# Side-chain swaps in a minibinder for an anti-sigma factor antagonist

Our target was the anti-sigma factor antagonist from Desulfocurvibacter africanus.

Target sequence: MEEFRVDTIGEARVIRFAGEITMDNAQELKNRGRQVVEGQGRAVVMDLSKVTFIDSSGIGFLIVLKSRCDEAGKRFALLSPSVQVRKTLRLVQLDAIFPVAANEGDMARILSL

Starting minibinder: PPPFKSLYDLIQFLVPFIASKAGGGGFHDFDFDFDDVKEELKEFLEEVKSGKFNSEFFKDFKDVDLKFLLELLEELLEIVEEFEESQ

Structure prediction before any mutation:
């Protein structure tokens, strides 16, 4: 999965992904996300700045990622979701559950680190 | 009675429920087990499929495409089943 990268910024592991998150790739993203949560760091950030579309499977990926962070005692946030992705989250009422950093400068505050 | 009166309630319950059951080390005493959660999700799925939206869960549900809701409930059921199997 060429567009999946993990950066380290302070105590946060930042998952960078570009493209669509759908049934075609959601399971692989769940698997790779689990490995990131089990690794180093005190927080996980899902960078959605280059994510162009998300369906129900992609919502499932975000739910699983958040749940695994909670299990591990790690902080979790979304980074820079597009207006369209945020509308999708609101349509399914998930916008109150996923903390959101508008940009990298906001991450420490949103993660409470 | 079911604990889930909205999609928000369901997911706000489900995330910590999954985390507590999957972790094992931080066992928490929920009123529901995996079987209870799966049965509730299956009942919601049947209501969506039948078009008979009788439960309070659907009373404020105005703007979500029914196809998307069905797919999301199926996804949530699969997630619950995956975490149950990891026990």
């Amino acid at each position: 999965m060429e567009e999946f990268r993990v950066d380290t910024i302070g105590e946060a592991r930042v998952i960078r992904f570009a493209g669509e998150i759908t049934m075609d790739n959601a399971q692989e993203l769940k698997n790779r996300g689990r490995q990131v949560v089990e690794g180093q760091g005190r927080a996980v950030v899902m960078d959605l700045s280059k994510v162009t579309f998300i369906d129900s499977s992609g919502i499932g990926f975000l739910i699983v990622l958040k749940s695994r962070c909670d299990e591990a005692g790690k902080r979790f946030a979304l980074l820079s979701p597009s207006v369209q992705v945020r509308k999708t989250l609101r349509l399914v009422q998930l916008d109150a559950i996923f903390p959101v950093a508008a940009n990298e400068g906001d991450m420490a505050r949103i993660l409470s680190l | 009675p079911p604990p889930f009166k909205s999609l928000y309630d369901l997911i706000q319950f489900l995330v910590p429920f999954i985390a507590s059951k999957a972790g094992g080390g931080g066992f928490h005493d929920f009123d529901f087990d995996f079987d209870d959660v799966k049965e509730e999700l299956k009942e919601f799925l049947e209501e969506v499929k039948s078009g008979k939206f009788n439960s309070e869960f659907f009373k404020d549900f105005k703007d979500v495409d029914l196809k998307f809701l069905l797919e999301l409930l199926e996804e949530l059921l699969e997630i619950v089943e995956e975490f149950e199997e990891s026990q």

Every structure and outcome you will meet here is a model's prediction, and none was measured in a lab.

## Y8K/F61Y/E71D/S86E

With Y8K/F61Y/E71D/S86E, the binder's predicted association with the target improved. In its first helix, Tyr8 had rested on the target's Gln93, Ala96 and Ile97; lysine kept only Gln93. Loop residue Phe61 had just grazed the target's Gln93, whereas tyrosine lay against it and Val92, hydrogen-bonding to the Val92 backbone. In the third helix, Glu86 formed salt bridges with the target's Arg34 and Arg68, where serine had made no steady contact. Position 71 still only brushed the target's Ser56.

The new polar contacts plausibly helped, though no swap was isolated. This variant became the parent sequence, the best design so far, on which further swaps were made.

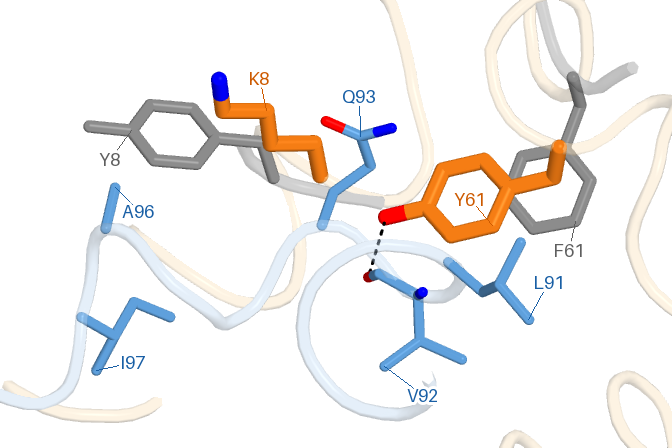
Y8K and F61Y near the target's Val92, Gln93 and Ile97, with old side chains gray, new ones orange and target residues blue. In every panel, a dashed line is a polar contact in that particular model; the text goes by what most predictions agree on, which may be fewer bonds.

## V15A/F83M

V15A/F83M probably impaired binding severely. The binder's Phe83, in the third helix, had lain against the target's Val64 and Arg68; methionine merely skimmed Ser67. The binder shifted, and position 15, in the first helix, went from grazing the target's Ile63, Lys66, Ser67 and Asp70 to resting on Leu94. Losing the broad ring may have unseated it, but either swap could have contributed. We kept the parent sequence.

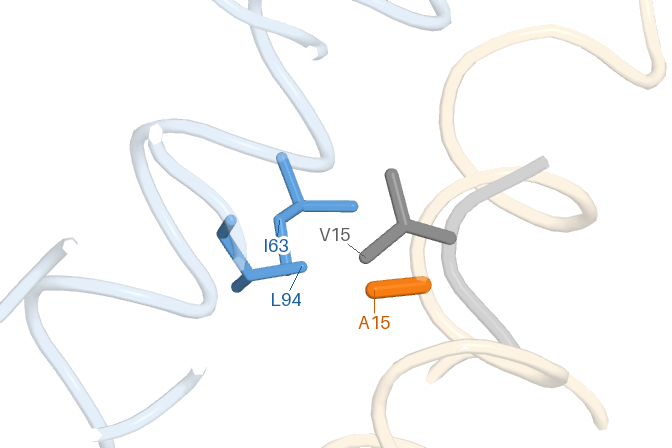
V15A near the target's Ile63 and Leu94, with the old binder laid onto the new pose.

## V48F/F83M

Consider V48F/F83M, which tended to worsen predicted binding. Position 48, in the second helix, had no steady target contact either way. The binder's Met83 retained the target's Arg68 but lost Val64, suggesting that a flexible chain covered this patch less well than a flat ring. Neither swap was carried forward.

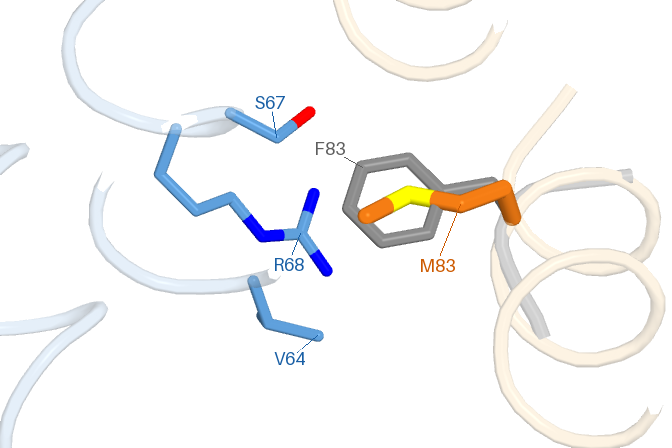
F83M beside the target's Val64, Ser67 and Arg68.

## I18L/E40A

Applied to the parent sequence, I18L/E40A favored binding in the prediction. Position 18, in the first helix, only brushed the target's Ser67 before and after, and position 40, in the second, stayed off the interface. Nearby, the binder's Val15 gained the target's Lys66, and Ala22 gained Glu71 as Gly23 lost its hydrogen bond there. Leucine and alanine both suit helices, but the swapped residues' own contacts did not explain the gain. This became the parent sequence.

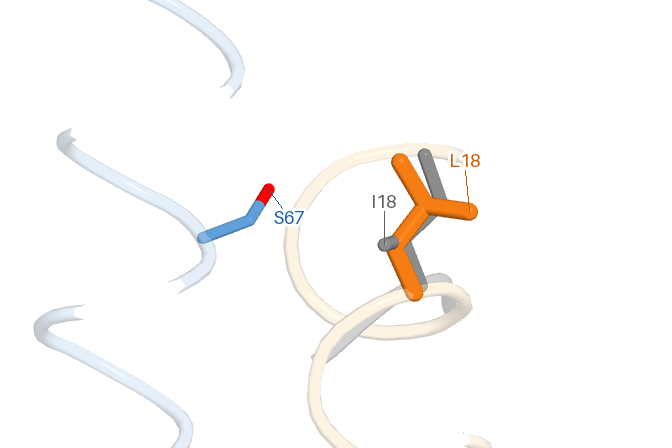
I18L beside the target's Ser67.

## I11V/F53K

The I11V/F53K variant looked, in the model, like a better binder than its parent. Val11, in the first helix, met the same hydrophobic target residues as isoleucine: Ile63, Leu94 and Ile97. Loop position 53 made no steady contact in either form, while the binder's Val64 picked up the target's Leu91. Valine was evidently big enough for its patch, though we could not tell which swap helped. Both joined the parent sequence.

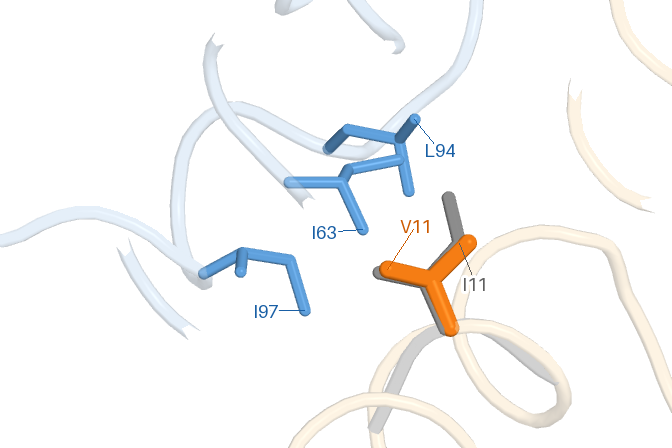
I11V with the target's Ile63, Leu94 and Ile97.

## V15A/K21G

What V15A/K21G produced was weaker predicted binding. The binder's Val15 had leaned on the target's Lys66, its backbone hydrogen-bonded to Ser67; alanine touched Asp70 instead. The binder's Ala19 also lost the target's Asp70 and Glu71. Position 21 had no steady contact, but glycine there may have loosened the first helix. The parent sequence stayed.

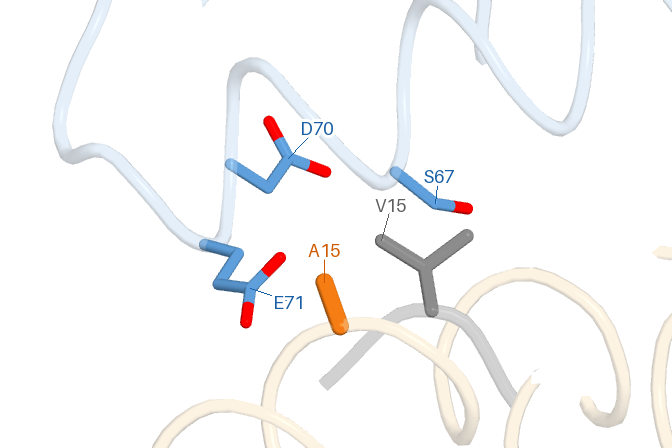
V15A near the target's Ser67, Asp70 and Glu71, with the old binder laid onto the new pose.

## V11M/Y61T/F83D/E86Q

With V11M/Y61T/F83D/E86Q, the modelled association deteriorated. The binder's Met11 kept the target's Leu94 but traded Ile63 and Ile97 for Gln93. Thr61 lost tyrosine's contacts, and Gln86 lost glutamate's salt bridges. Asp83 paired with the target's Arg68 but gave up Val64. The new charge pair apparently could not offset so many losses, and we dropped the variant.

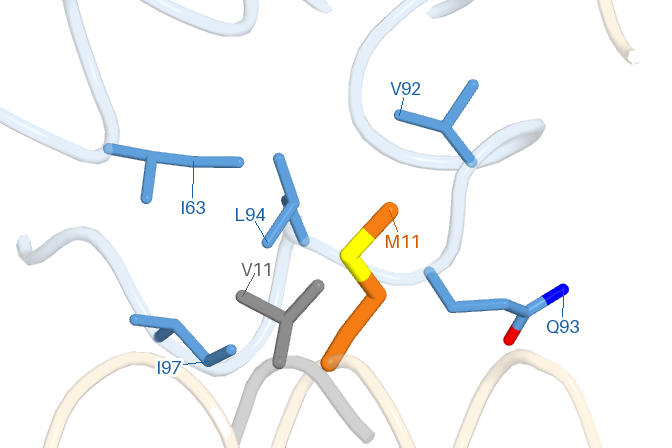
V11M among the target's Ile63, Gln93, Leu94 and Ile97.

## V15A/D31V

V15A/D31V probably impaired binding a great deal. The binder's Ala15 only grazed the target's Lys66 and Ser67, where valine had made firm contact. Loop position 31 remained off the interface. Once again alanine seemed too short, although replacing a charged loop residue might also have disturbed the fold. The parent sequence stood.

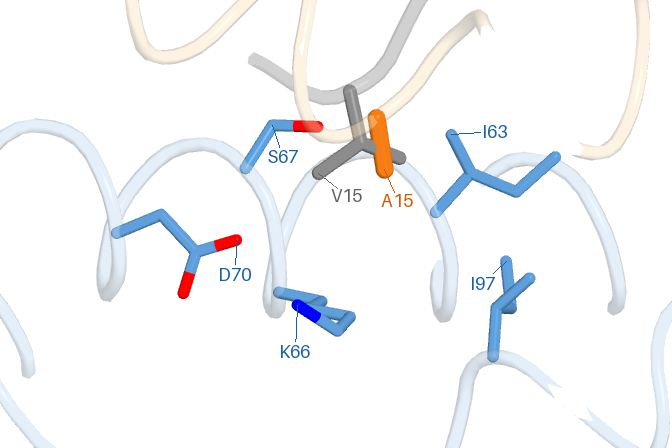
V15A near the target's Lys66, Ser67 and Asp70.

## F68L/E82D

Now take F68L/E82D, which tended to worsen computed binding. In the third helix, the binder's Phe68 had spanned the target's Asp55, Ile59, Thr88 and Val92, with a backbone hydrogen bond to Ser56. Leucine touched Asp55, Ser56 and Val92 but missed Ile59 and Thr88. Position 82 skimmed the target's Gln27 either way, so the ring's lost reach was the likelier cause. We kept neither swap.

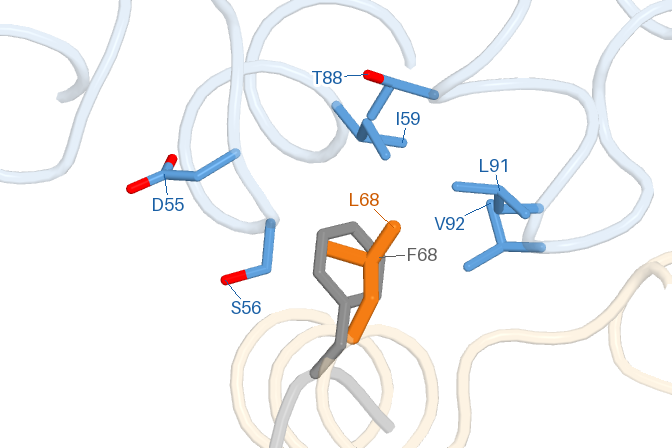
F68L with the target's Asp55, Ile59, Thr88 and Val92.

## L7H/L18F

Applied to the parent sequence, L7H/L18F strongly disfavored predicted binding. The binder's Leu7, early in the first helix, had rested on the target's Val92; the more polar histidine found no steady partner. Phe18 reached the target's Ile63, which leucine had not, but the binder shifted and its Val11 lost Ile63 and Ile97. The added bulk may have displaced the helix. We set this variant aside.

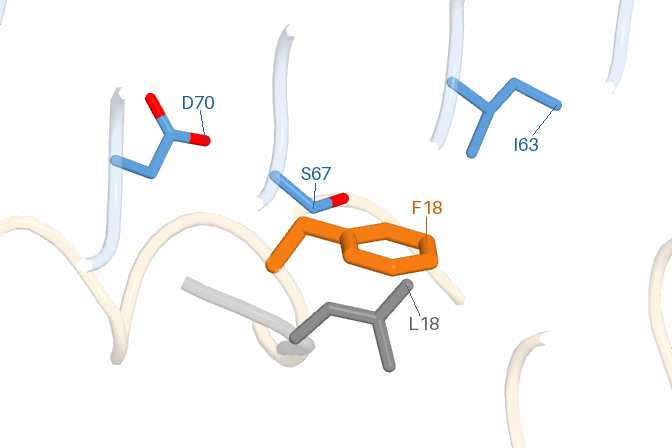
L18F near the target's Ile63, Ser67 and Asp70, with the old binder laid onto the new pose.

## V11Y/V15Y/G25K/E86Q

The V11Y/V15Y/G25K/E86Q variant was predicted to be a far worse binder than its parent. The binder's Tyr11 hydrogen-bonded to the target's Val92 backbone but left Ile63 and Ile97, which Tyr15 took over. Lys25 lost the backbone hydrogen bond that this loop's glycine had made with the target's Glu71, and Gln86 replaced the salt bridges with a hydrogen bond to Arg68. The rings perhaps crowded a surface that suited valines. Nothing was carried forward.

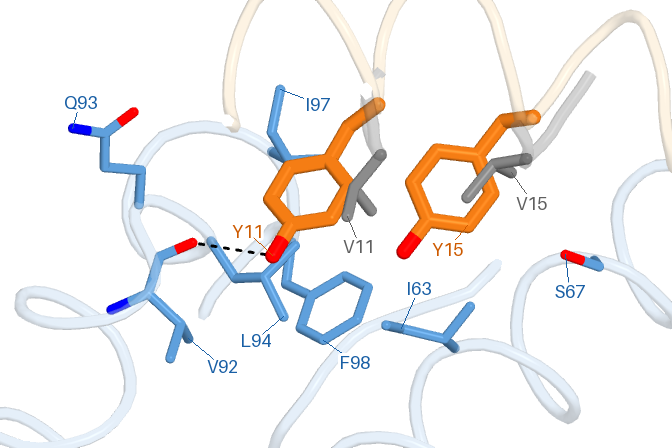
V15Y and V11Y near the target's Ile63, Val92, Leu94 and Ile97.

## K8P/G25E/V64T/L72M

What came of K8P/G25E/V64T/L72M was weaker modelled binding. In the binder's loops, Glu25 lost the target's Glu71, and the more polar Thr64 lost Leu91. Met72, in the third helix, kept leucine's neighbors, the target's Ser56, Ile59 and Val92, but not the backbone hydrogen bond to Ser56. Pro8 added the target's Val92, though proline can strain a helix. With several possible culprits, we retained the parent sequence.

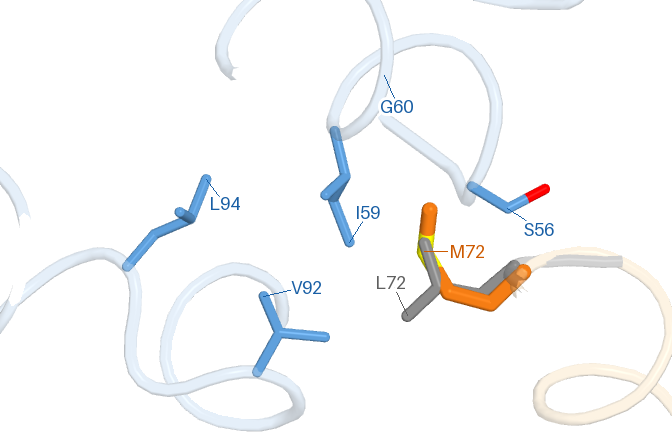
L72M beside the target's Ser56, Ile59 and Val92.

## A19G/D60K/E75D/E86N

With A19G/D60K/E75D/E86N, the predicted association deteriorated sharply. The binder's Glu75, in the third helix, had formed a salt bridge with the target's Lys30; aspartate, seemingly too short, hydrogen-bonded to Ser56 and the Ser57 backbone instead. Asn86 lost both target arginines, and Gly19 only brushed the Asp70 and Glu71 that alanine had rested on. Loop residue Lys60 gained a backbone hydrogen bond to the target's Gln93, but the variant was discarded.

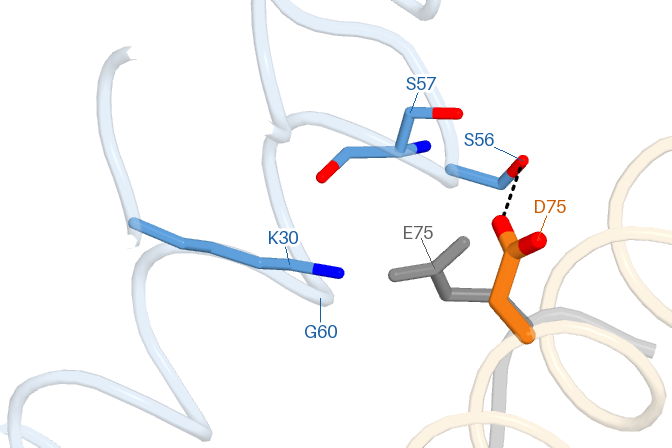
E75D near the target's Lys30, Ser56 and Ser57.

## L7S/V11A

L7S/V11A probably impaired binding badly. The binder's Leu7 had covered the target's Val92, and Val11 its Ile63, Leu94 and Ile97. Neither replacement made steady contact. Shrinking both likely stripped the first helix of its hydrophobic footing, so the parent sequence stayed.

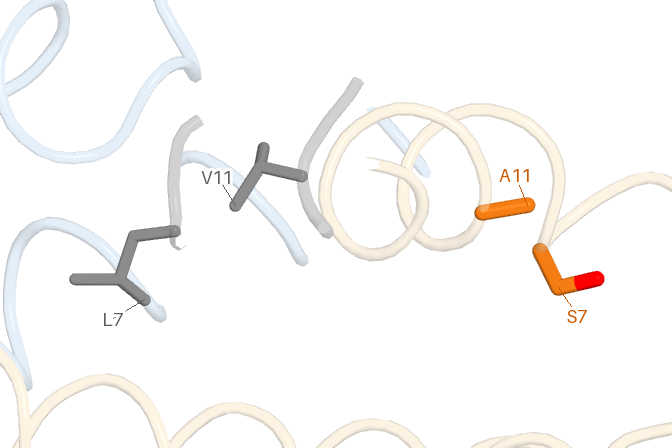
V11A and L7S, with the old binder laid onto the new pose and no target residue close enough to draw.

## D60N/E75R

Consider D60N/E75R, which tended to weaken predicted binding greatly. The binder's Arg75 lay against the target's Ser56 and Ser57, without glutamate's salt bridge to Lys30, a charge it would be expected to repel. Asn60 gained a backbone hydrogen bond to the target's Gln93, which aspartate had only grazed. As with E75D, the lost salt bridge was the leading suspect. We kept the parent sequence.

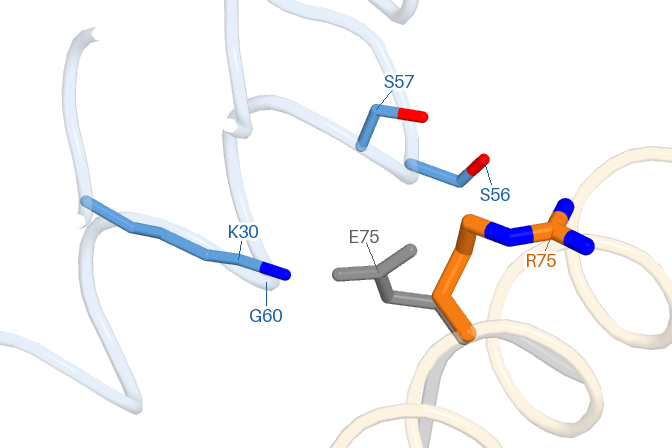
E75R near the target's Lys30, Ser56 and Ser57.

## G25L/E82G

Applied to the parent sequence, G25L/E82G was roughly neutral for computed binding. The binder's Leu25 lost glycine's backbone hydrogen bond to the target's Glu71, and Gly82 lost a glancing touch on Gln27. Both contacts therefore looked dispensable, which made position 25 a less likely cause of the earlier declines. The parent sequence remained in place.

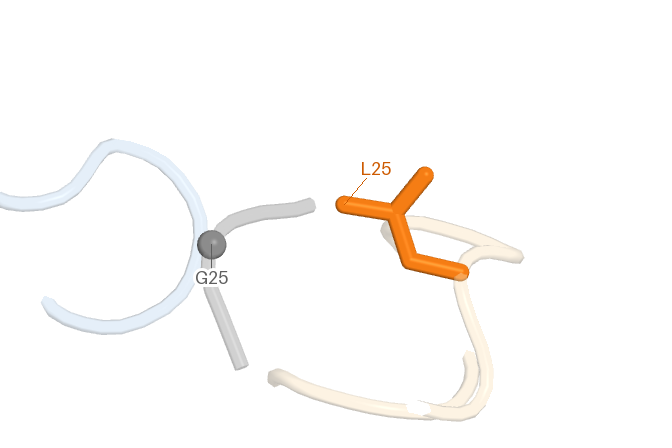
G25L, with the old binder laid onto the new pose and no target residue near enough to draw.

## V15A/F68V

The V15A/F68V variant looked, by prediction, like a much worse binder than its parent. The model could not place it on the target with confidence, so we had no new contacts to read. Trimming the binder's Val15, by the target's Lys66, and Phe68, by Ile59 and Thr88, presumably undercut both contacting helices at once. Neither swap was kept.

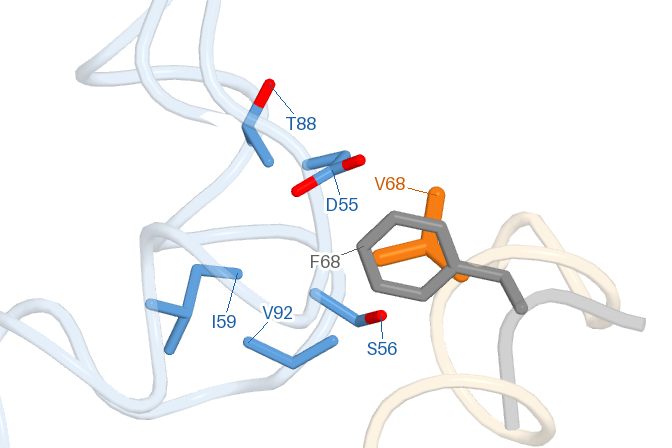
F68V with the target's Asp55, Ile59, Thr88 and Val92.

## G24E/Y61F/L72V/E82G

What G24E/Y61F/L72V/E82G produced was far weaker predicted binding. The binder's Val72 touched only the target's Ser56, losing leucine's Ile59 and Val92. Phe61 still lay against the target's Val92 and Gln93 but, lacking a hydroxyl, lost the hydrogen bond. Positions 24 and 82 gave up only faint contacts, so the changes at 61 and 72 seemed the likelier causes. The parent sequence held.

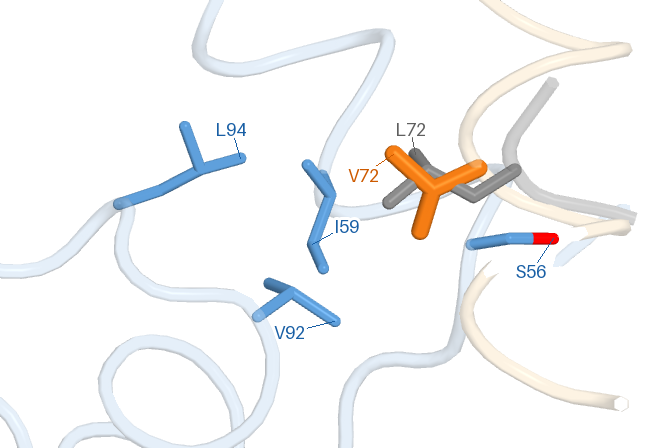
L72V near the target's Ser56, Ile59 and Val92.

## K8M/F83N

With K8M/F83N, the modelled association deteriorated markedly. The binder's Met8 touched the target's Gln93 as lysine had, but the small, polar Asn83 lost Val64 and Arg68. The binder shifted, pulling its Val11 off the target's Ile63, Leu94 and Ile97. This again suggested that the ring at 83 helped seat the binder, and we dropped the variant.

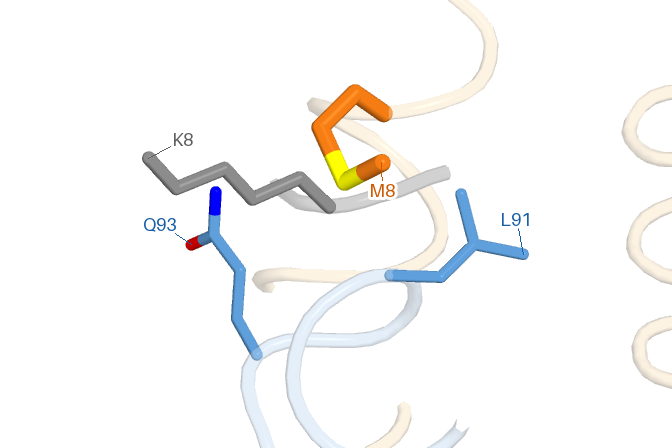
K8M near the target's Leu91 and Gln93, with the old binder laid onto the new pose.

## What the target wants from a binder

The best design overall carried Y8K/I11V/I18L/E40A/F53K/F61Y/E71D/S86E. It was predicted to bind far better than the starting design, with a confidently modelled interface.

Final sequence: PPPFKSLKDLVQFLVPFLASKAGGGGFHDFDFDFDDVKEALKEFLEEVKSGKKNSEFFKDYKDVDLKFLLDLLEELLEIVEEFEEEQ

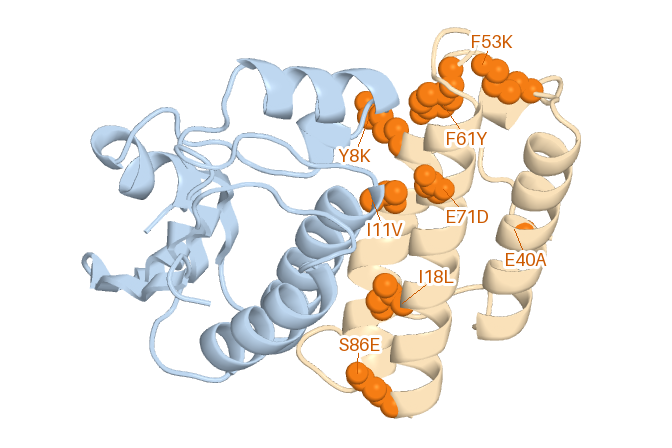
The final complex, with the target pale blue, the binder pale orange and side chains that differ from the start as orange spheres.

Because swaps always came in groups, each preference is an inference. On the binder's first helix, the predictions favored modest hydrophobic side chains: Leu7 on the target's Val92, Val11 on Ile63, Leu94 and Ile97, and Val15 by Lys66 and Ser67. In the loop, they favored Tyr61, whose hydroxyl could reach the target's Val92 backbone.

On the third helix, they favored larger hydrophobic groups: Phe68 across the target's Ile59, Thr88 and Val92, Leu72 against Ile59 and Val92, and Phe83 over Val64 and Arg68. The binder's Ile79, between them, was never varied. Glutamates supplied the matching charges, at 75 for the target's Lys30 and at 86 for Arg34 and Arg68.

The predictions disfavored variants with alanine or tyrosine at 11 or 15, a polar residue at 7, no ring at 68 or 83, or either glutamate replaced. For this target, they favored hydrophobic side chains sized to each patch, with acids long enough to reach its positive charges.